Side-chain swaps in a minibinder against 6-carboxy-5,6,7,8-tetrahydropterin synthase

The target is bacterial 6-carboxy-5,6,7,8-tetrahydropterin synthase: MLTCIKEYKDIPFAHRQYRHEGHCAFIHGHNWNIKITFKAATLDQSGFVMDFGKLKPIRNWIDHHLDHACLLSSNDPLLDTLLAFNQQHHVFKLLVLEDVSCEGLAQHLWQVFSSILQQETGGRVAIHSIEVFENKSNAVVFTPQGVQG

The starting minibinder has 83 residues: GEYPVKSKKALKLLRDLVKEDGYELPKEDLENAEELYIKFYKKGNKNRASVKDEFGIVVGIIDIDELNEKAKELLEELMKEIR

In silico complex, binder last:
């Protein structure tokens, strides 16, 4: 099995972890890094694990959904208030999904990026891990359970 | 509850409904999703629906109680398709 790595650095977005006490319950932002470790049992026709030239759909997804976004949970009691405010004033680039913690985002990104890789590589390339860094000191690593032997 | 919206006809009805009288976010995800899911819920005294793509991203919000007449017709036709 061979691996290679692509890292997307300094992606600015904010989130709110509404269940927490203290400053995590405020809307706050970081310059996030997302690191994808790819794996494949075989190389492509050019001898690559993952042709980085085929990663534009992942970059486009990040730019469309995360860059300068404010991530809110669909379960946040303030969601409707913030949606109504934004409908009137257009101050947020909103992304709404169930779990906007570092852990929830890592799992979500694995699902989305795995779907993109299926389309781009026909299943030859899989994701070994997704690492989501909220800063240089703090990260969550999602390593999907081995799918099958 | 939550209802999957997968047929071409149902997807068109739901997209038309959100564009007619809903709140679309993020842009283009509503049009690009291969599957959508609609969930009806209450917030206070208001009846609402959320529309999610196959990855759980909310792509539309609908205020059921304030739909215009065309949107009411689209919702009725949609519900016939997905129930």
């Amino acid at each position: 099995m061979l691996t290679c790595i692509k890292e997307y650095k300094d992606i600015p977005f904010a989130h709110r972890q509404y269940r927490h006490e203290g400053h995590c319950a405020f809307i706050h932002g970081h310059n996030w890094n997302i690191k994808i470790t790819f794996k494949a049992a075989t190389l492509d026709q050019s001898g690559f694990v993952m042709d980085f030239g085929k990663l534009k759909p992942i970059r486009n997804w990040i730019d469309h959904h995360l860059d300068h976004a404010c991530l809110l949970s669909s379960n946040d009691p303030l969601l409707d208030t913030l949606l109504a405010f934004n409908q009137q004033h257009h101050v947020f680039k909103l992304l709404v999904l169930e779990d906007v913690s570092c852990e929830g985002l890592a799992q979500h990104l694995w699902q989305v990026f795995s779907s993109i890789l299926q389309q781009e590589t026909g299943g030859r390339v899989a994701i070994h891990s997704i690492e989501v860094f909220e800063n240089k000191s703090n990260a969550v690593v999602f390593t999907p359970q081995g799918v099958q032997g | 509850g939550e209802y999957p919206v997968k047929s071409k006809k149902a997807l068109k009805l739901l997209r038309d409904l959100v564009k007619e009288d809903g709140y679309e976010l993020p842009k283009e995800d509503l049009e690009n999703a291969e599957e959508l899911y609609i969930k009806f819920y209450k917030k206070g005294n208001k009846n609402r629906a959320s529309v999610k793509d196959e990855f759980g991203i909310v792509v539309g919000i609908i205020d059921i109680d304030e739909l215009n007449e065309k949107a009411k017709e689209l919702l009725e036709e949609l519900m016939k398709e997905i129930r």

Every structure and outcome here comes from computer prediction, with nothing measured in the laboratory.

The first mutant makes the binder swaps p.Ser50Met and p.Glu54Lys, and the modelled interaction gets stronger. Neither original residue holds a steady contact. Met50 reaches from the binder's third strand to target Ser74, loop residue Lys54 grazes target Ser115, and binder Leu25 gains packing against target Val96. The added packing may explain the gain, though neither swap is tested alone. This becomes the working design.

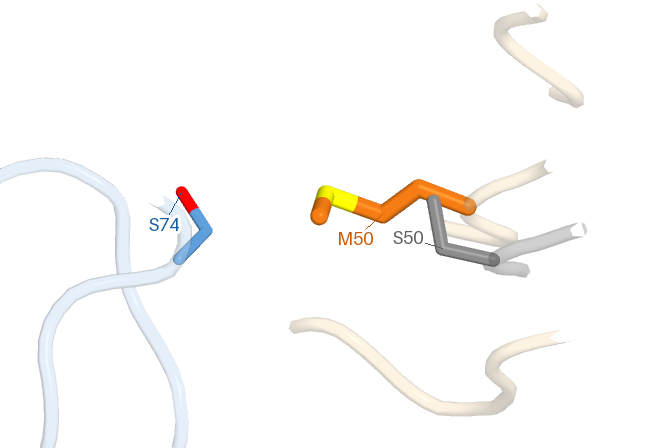
The p.Ser50Met swap beside target Ser74, with the old side chain gray, the new one orange and the target blue. Here and below, any dashes link polar atoms that lie close in one sampled model; the text goes by what most predictions agree on, which may be fewer bonds.

Combining p.Lys43Gly with p.Phe55Met is expected to hurt badly. Glycine gives up Lys43's salt bridge to target Asp80 and its hydrogen bonds to the backbone of target Asp76 and Pro77. Met55 still meets target Val112 and Ser115, but lacks Phe55's packing against target Gln111 and backbone hydrogen bond to target His108. The binder shifts, and either swap could be responsible.

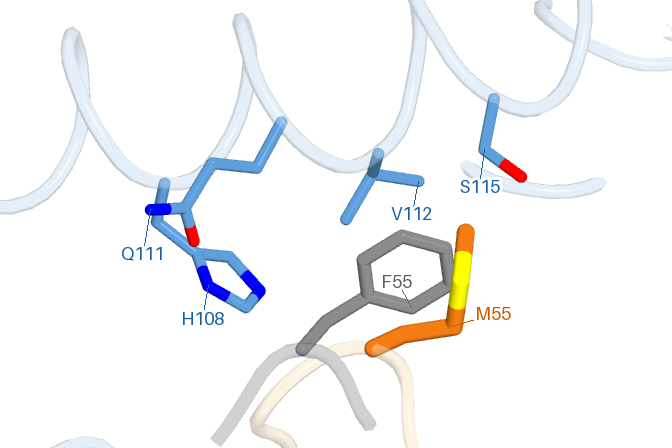
The p.Phe55Met swap with target His108, Gln111, Val112 and Ser115.

With p.Lys27Thr, p.Lys43Gln, p.Met50Tyr and p.Phe55Ile, the modelled interaction gets much weaker. The replaced residues engage widely spread parts of the target, including His64, Asp80, Ser74 and Val112, respectively. The mutant cannot be placed reliably, so its own contacts are unknown.

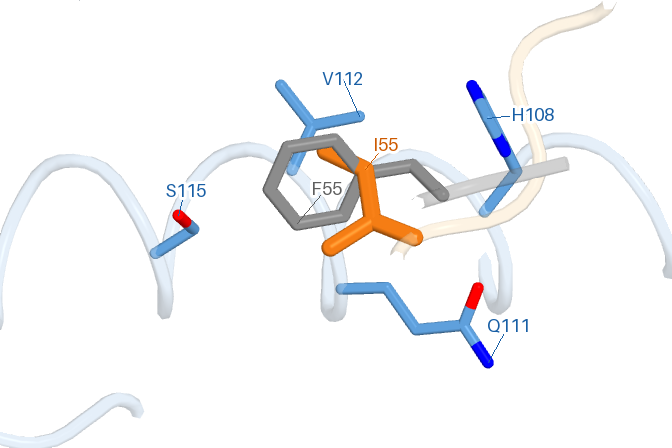
The p.Phe55Ile swap with target His108, Gln111, Val112 and Ser115.

The pair p.Phe55Leu and p.Val58Pro is expected to hurt severely, and yields no dependable binding arrangement. In the working design, Val58 forms a backbone-to-backbone hydrogen bond with target Val96. Proline lacks an amide hydrogen and restricts the chain, so it may disrupt that pairing, although losing the Phe55 ring could also matter.

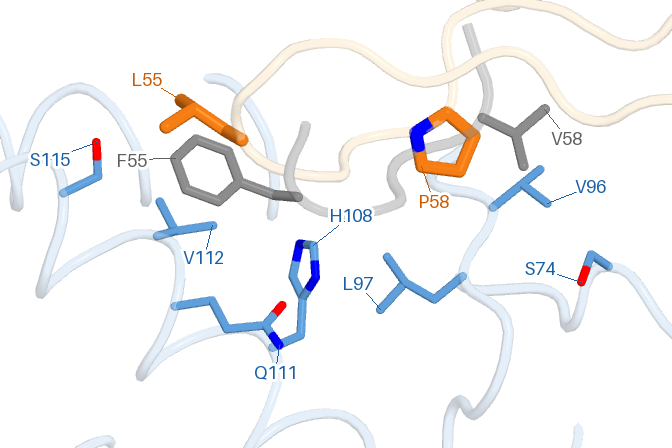
The p.Phe55Leu and p.Val58Pro swaps among target residues including Val96, His108 and Val112.

A mutant carrying p.Tyr23Val, p.Pro26Asp, p.Asp29Leu and p.Gly44Asp weakens the modelled interaction. Tyr23 lies against target Leu83 and Gln87 and hydrogen-bonds to their backbone and to target Asn86, whereas Val23, Asp26 and Asp44 find no lasting contact. Leu29 rests against target His65 but cannot reproduce Asp29's hydrogen bonds to it and target His64. Blame cannot be assigned to one swap.

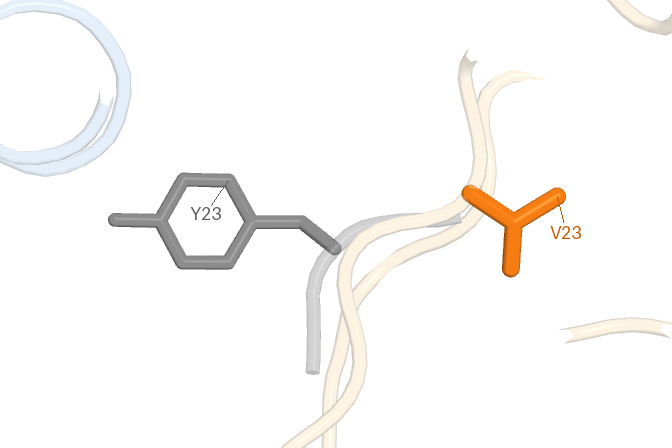
The p.Tyr23Val swap, with the old binder overlaid on the new pose and no target residue near enough to draw.

Together, p.Tyr23Pro and p.Leu25Ile are expected to hurt. Pro23 keeps only the contact with target Leu83, and Ile25 loses Leu25's packing against target Leu83 and Val96. Proline may reshape this binder loop enough to draw its neighbour off the hydrophobic patch.

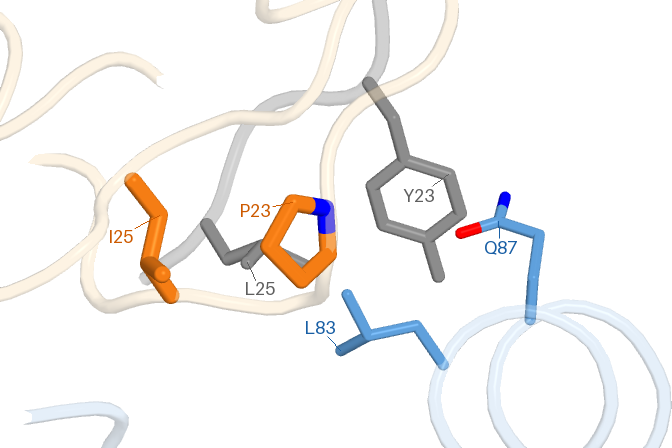
The p.Tyr23Pro and p.Leu25Ile swaps near target Leu83 and Gln87, with the old binder overlaid on the new pose.

After p.Met50Thr and p.Lys54Ser, the modelled interaction gets far weaker, and no trustworthy pose emerges. Threonine may be too short to replace Met50 against target Ser74, while Lys54 has only a glancing contact with target Ser115 to lose. These modest contacts do not explain so large a drop.

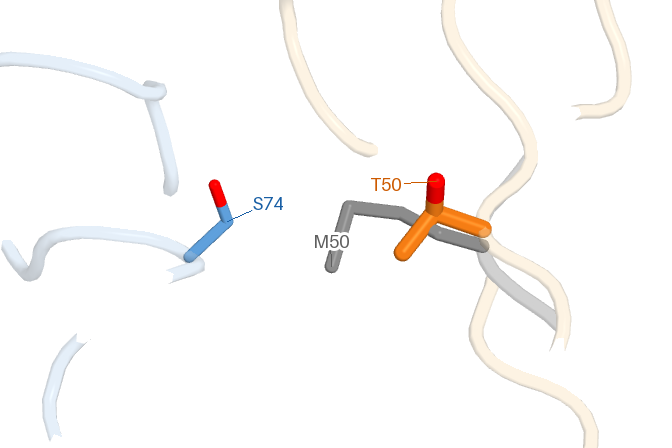
The p.Met50Thr swap beside target Ser74.

Pairing p.Tyr23Trp with p.Leu25Ile leaves the modelled interaction about the same. Trp23 drops the tyrosine's hydrogen bonds but covers target Leu83 and Ala84, and Ile25 retains target Leu83 and Val96. Elsewhere, binder Lys39 gains a salt bridge to target Glu98, Met50 moves from target Ser74 to that glutamate, and binder Asp29 loses its histidine hydrogen bonds. Gains and losses may cancel, and the working design stays.

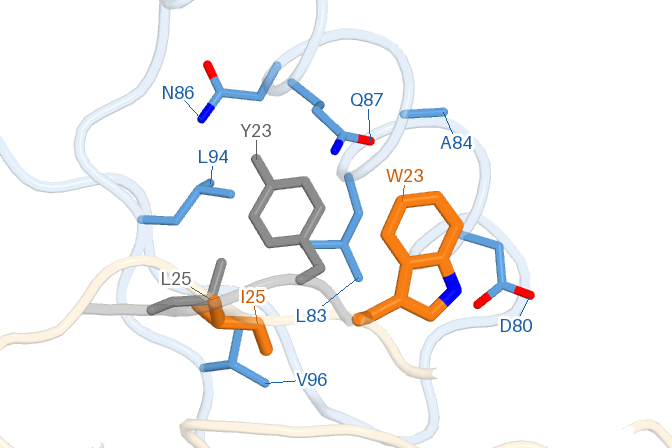
The p.Tyr23Trp and p.Leu25Ile swaps among target residues including Leu83, Ala84, Gln87 and Val96.

The set p.Tyr23Val, p.Pro26Asp, p.Met50Lys and p.Lys52Arg is expected to hurt greatly. Val23 touches only target Gln87, Lys50 trades packing against target Ser74 for a hydrogen bond, and Arg52 stays unengaged. Asp26 bonds to target His65, while binder Asp29 loses its bonds to target His64 and His65. The new polar contacts apparently fail to repay what is lost.

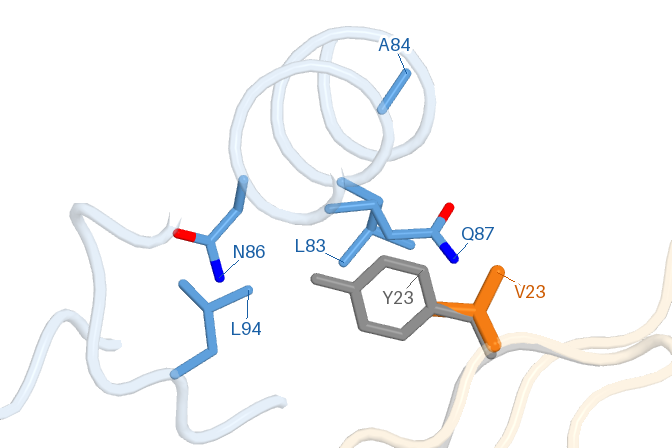
The p.Tyr23Val swap with target Leu83, Ala84, Asn86, Gln87 and Leu94.

With p.Leu25Ile and p.Arg48Lys, the modelled interaction gets stronger. Ile25 keeps target Val96 but leaves target Leu83. Lys48, on the third strand, preserves the arginine's salt bridge to target Asp80 and also packs against it. A closer fit at that acid is plausible, but the credit belongs to the pair, and both swaps join the working design.

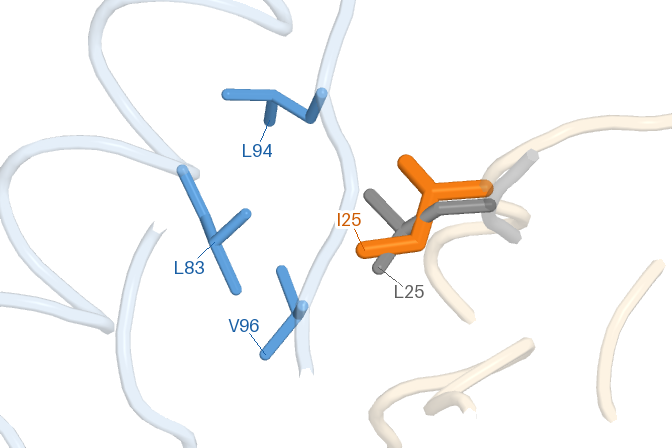
The p.Leu25Ile swap with target Leu83, Leu94 and Val96.

On this background, p.Tyr23Val and p.Pro26Asp are expected to hurt. Val23 maintains packing against target Leu83 and Gln87 but loses the hydrogen bond to target Asn86. Asp26, like the proline, only skims the target, and binder Asp29 stops bonding to target His64 and His65. Placing a charge at the interface without a firm partner may be costly.

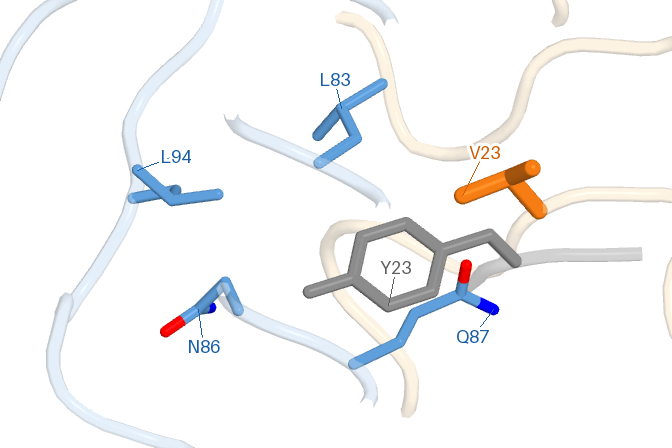
The p.Tyr23Val swap with target Leu83, Asn86, Gln87 and Leu94.

Combining p.Tyr23Val with p.Asp29Leu is expected to make little difference. Val23 still lies against target Leu83 and Gln87, and Leu29 against target His65, though both positions lose their hydrogen bonds. New packing of binder Ile25 against target Leu83 and binder Ile57 against target Leu97 may compensate. Those bonds look replaceable, but the mutant is not adopted.

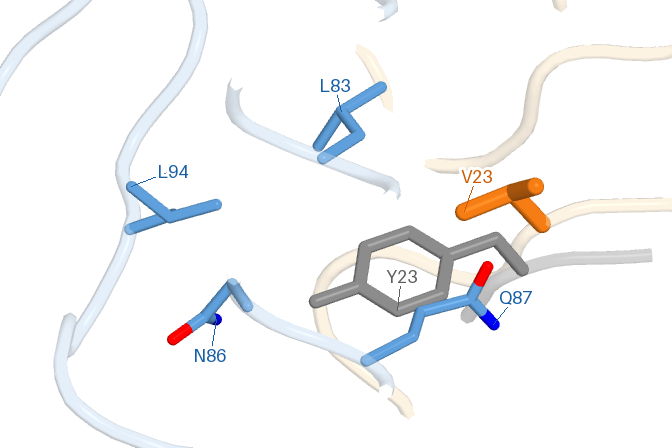
The p.Tyr23Val swap beside target Leu83, Asn86, Gln87 and Leu94.

A mutant with p.Tyr41Phe, p.Lys54Glu, p.Phe55Leu and p.Ile61Phe has a far weaker modelled interaction. Phe41 and Glu54 give up faint contacts, and Phe61 adds target Leu79 to its contact with target Leu83. Leu55 retains only target Val112 among the phenylalanine's partners. That loss is a likely contributor, echoing earlier replacements of this ring, though it is never isolated.

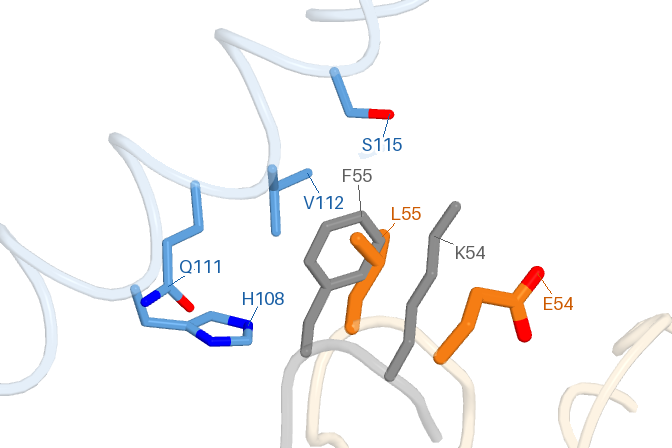
The p.Phe55Leu and p.Lys54Glu swaps with target His108, Gln111, Val112 and Ser115.

The swaps p.Asp29Leu and p.Ile57Trp make the modelled interaction much weaker. Leu29 again keeps only packing against target His65. Ile57 sits against target Leu95 and His108, whereas Trp57 leaves the histidine and spreads across target Trp61, Leu95, Leu97 and Val112. Since Leu29 is tolerated alongside Val23, the bulky tryptophan is the likelier cause. Touching more residues need not mean fitting better.

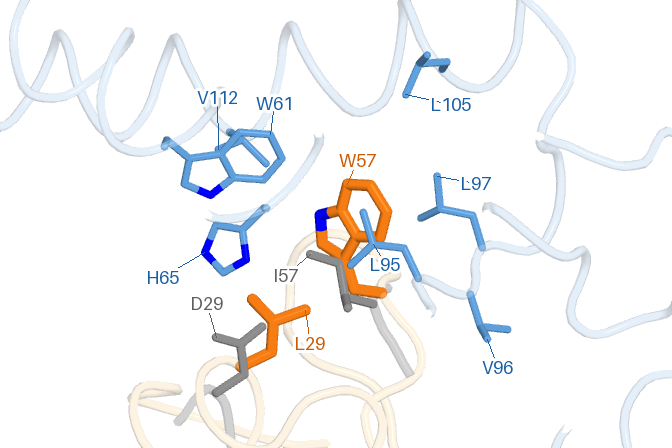
The p.Ile57Trp and p.Asp29Leu swaps among target residues including Trp61, His65, Leu95, Leu97 and Val112.

Introducing p.Phe55Trp and p.Ile61Glu is expected to hurt. Trp55 meets target Trp61 and Val112 but loses target His108, Gln111 and Ser115. Binder Glu61 touches target Leu83 as the isoleucine does, yet brings a negative charge close to target Asp80. Repulsion and a poorer ring fit could both contribute.

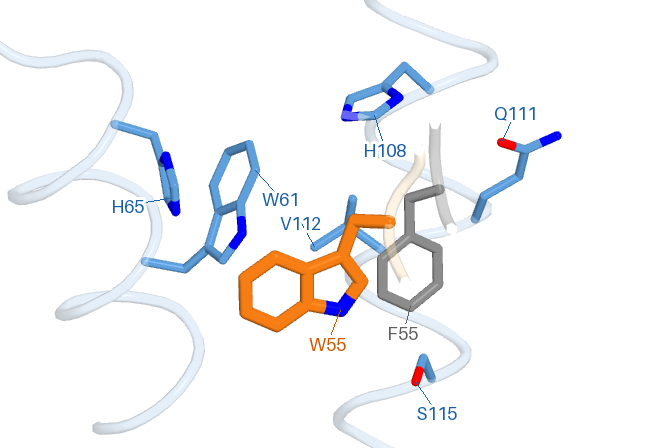
The p.Phe55Trp swap with target Trp61, His65, His108, Gln111, Val112 and Ser115.

The combination of p.Tyr23Val, p.Glu24Ile, p.Pro26Asp and p.Glu28Arg is expected to help. Val23 keeps the tyrosine's packing, and position 24 remains unengaged. Asp26 now hydrogen-bonds to target His64, and Arg28, replacing a glutamate without lasting contacts, both bonds to and lies against that histidine, while binder Asp29 releases it. Because Val23 and Asp26 by themselves hurt on this background, the rescue comes from the other pair, with the contacts pointing to Arg28. All four swaps enter the working design.

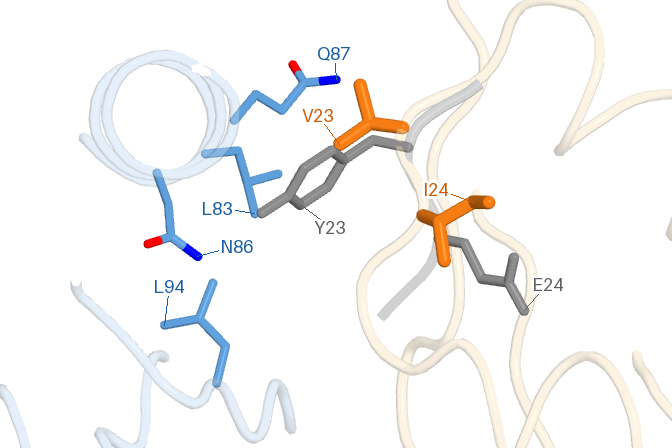
The p.Tyr23Val and p.Glu24Ile swaps with target Leu83, Asn86, Gln87 and Leu94.

This mutant is the best overall, with a modelled interaction far stronger than the starting one and a confidently predicted interface. It carries p.Tyr23Val, p.Glu24Ile, p.Leu25Ile, p.Pro26Asp, p.Glu28Arg, p.Arg48Lys, p.Ser50Met and p.Glu54Lys.

Its sequence is: GEYPVKSKKALKLLRDLVKEDGVIIDKRDLENAEELYIKFYKKGNKNKAMVKDKFGIVVGIIDIDELNEKAKELLEELMKEIR

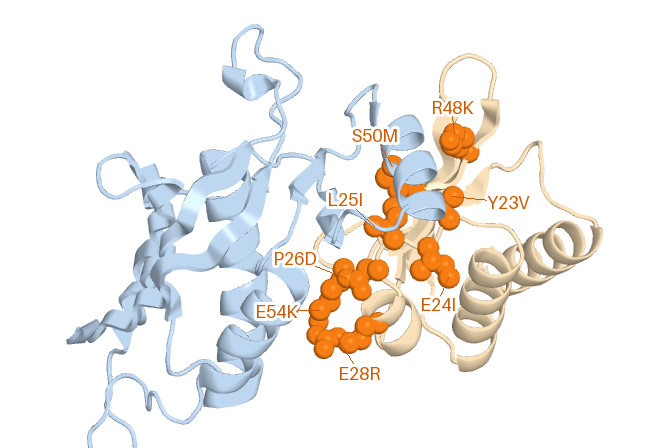
The whole final complex, with the target pale blue, the binder pale orange and side chains that differ from the start as orange spheres.

The predictions favor a binder loop that sets Phe55 against target Gln111, Val112 and Ser115, fits Ile57 against target Leu95, Leu97 and His108, and pairs the Val58 backbone with target Val96. They also favor hydrophobic side chains at binder positions 23 and 25 over target Leu83, lysines at 43 and 48 facing target Asp80, methionine at 50 beside target Ser74, and hydrogen-bonding partners for target His64 at 26 and 28.

Since swaps always come in groups, the cautions are inferences. The predictions argue against replacing binder Phe55, Met50 or Lys43, and against tryptophan at 57, proline at 23 or 58, an acid at 61 near target Asp80, or the Val23 and Asp26 pair without its supporting swaps at 24 and 28.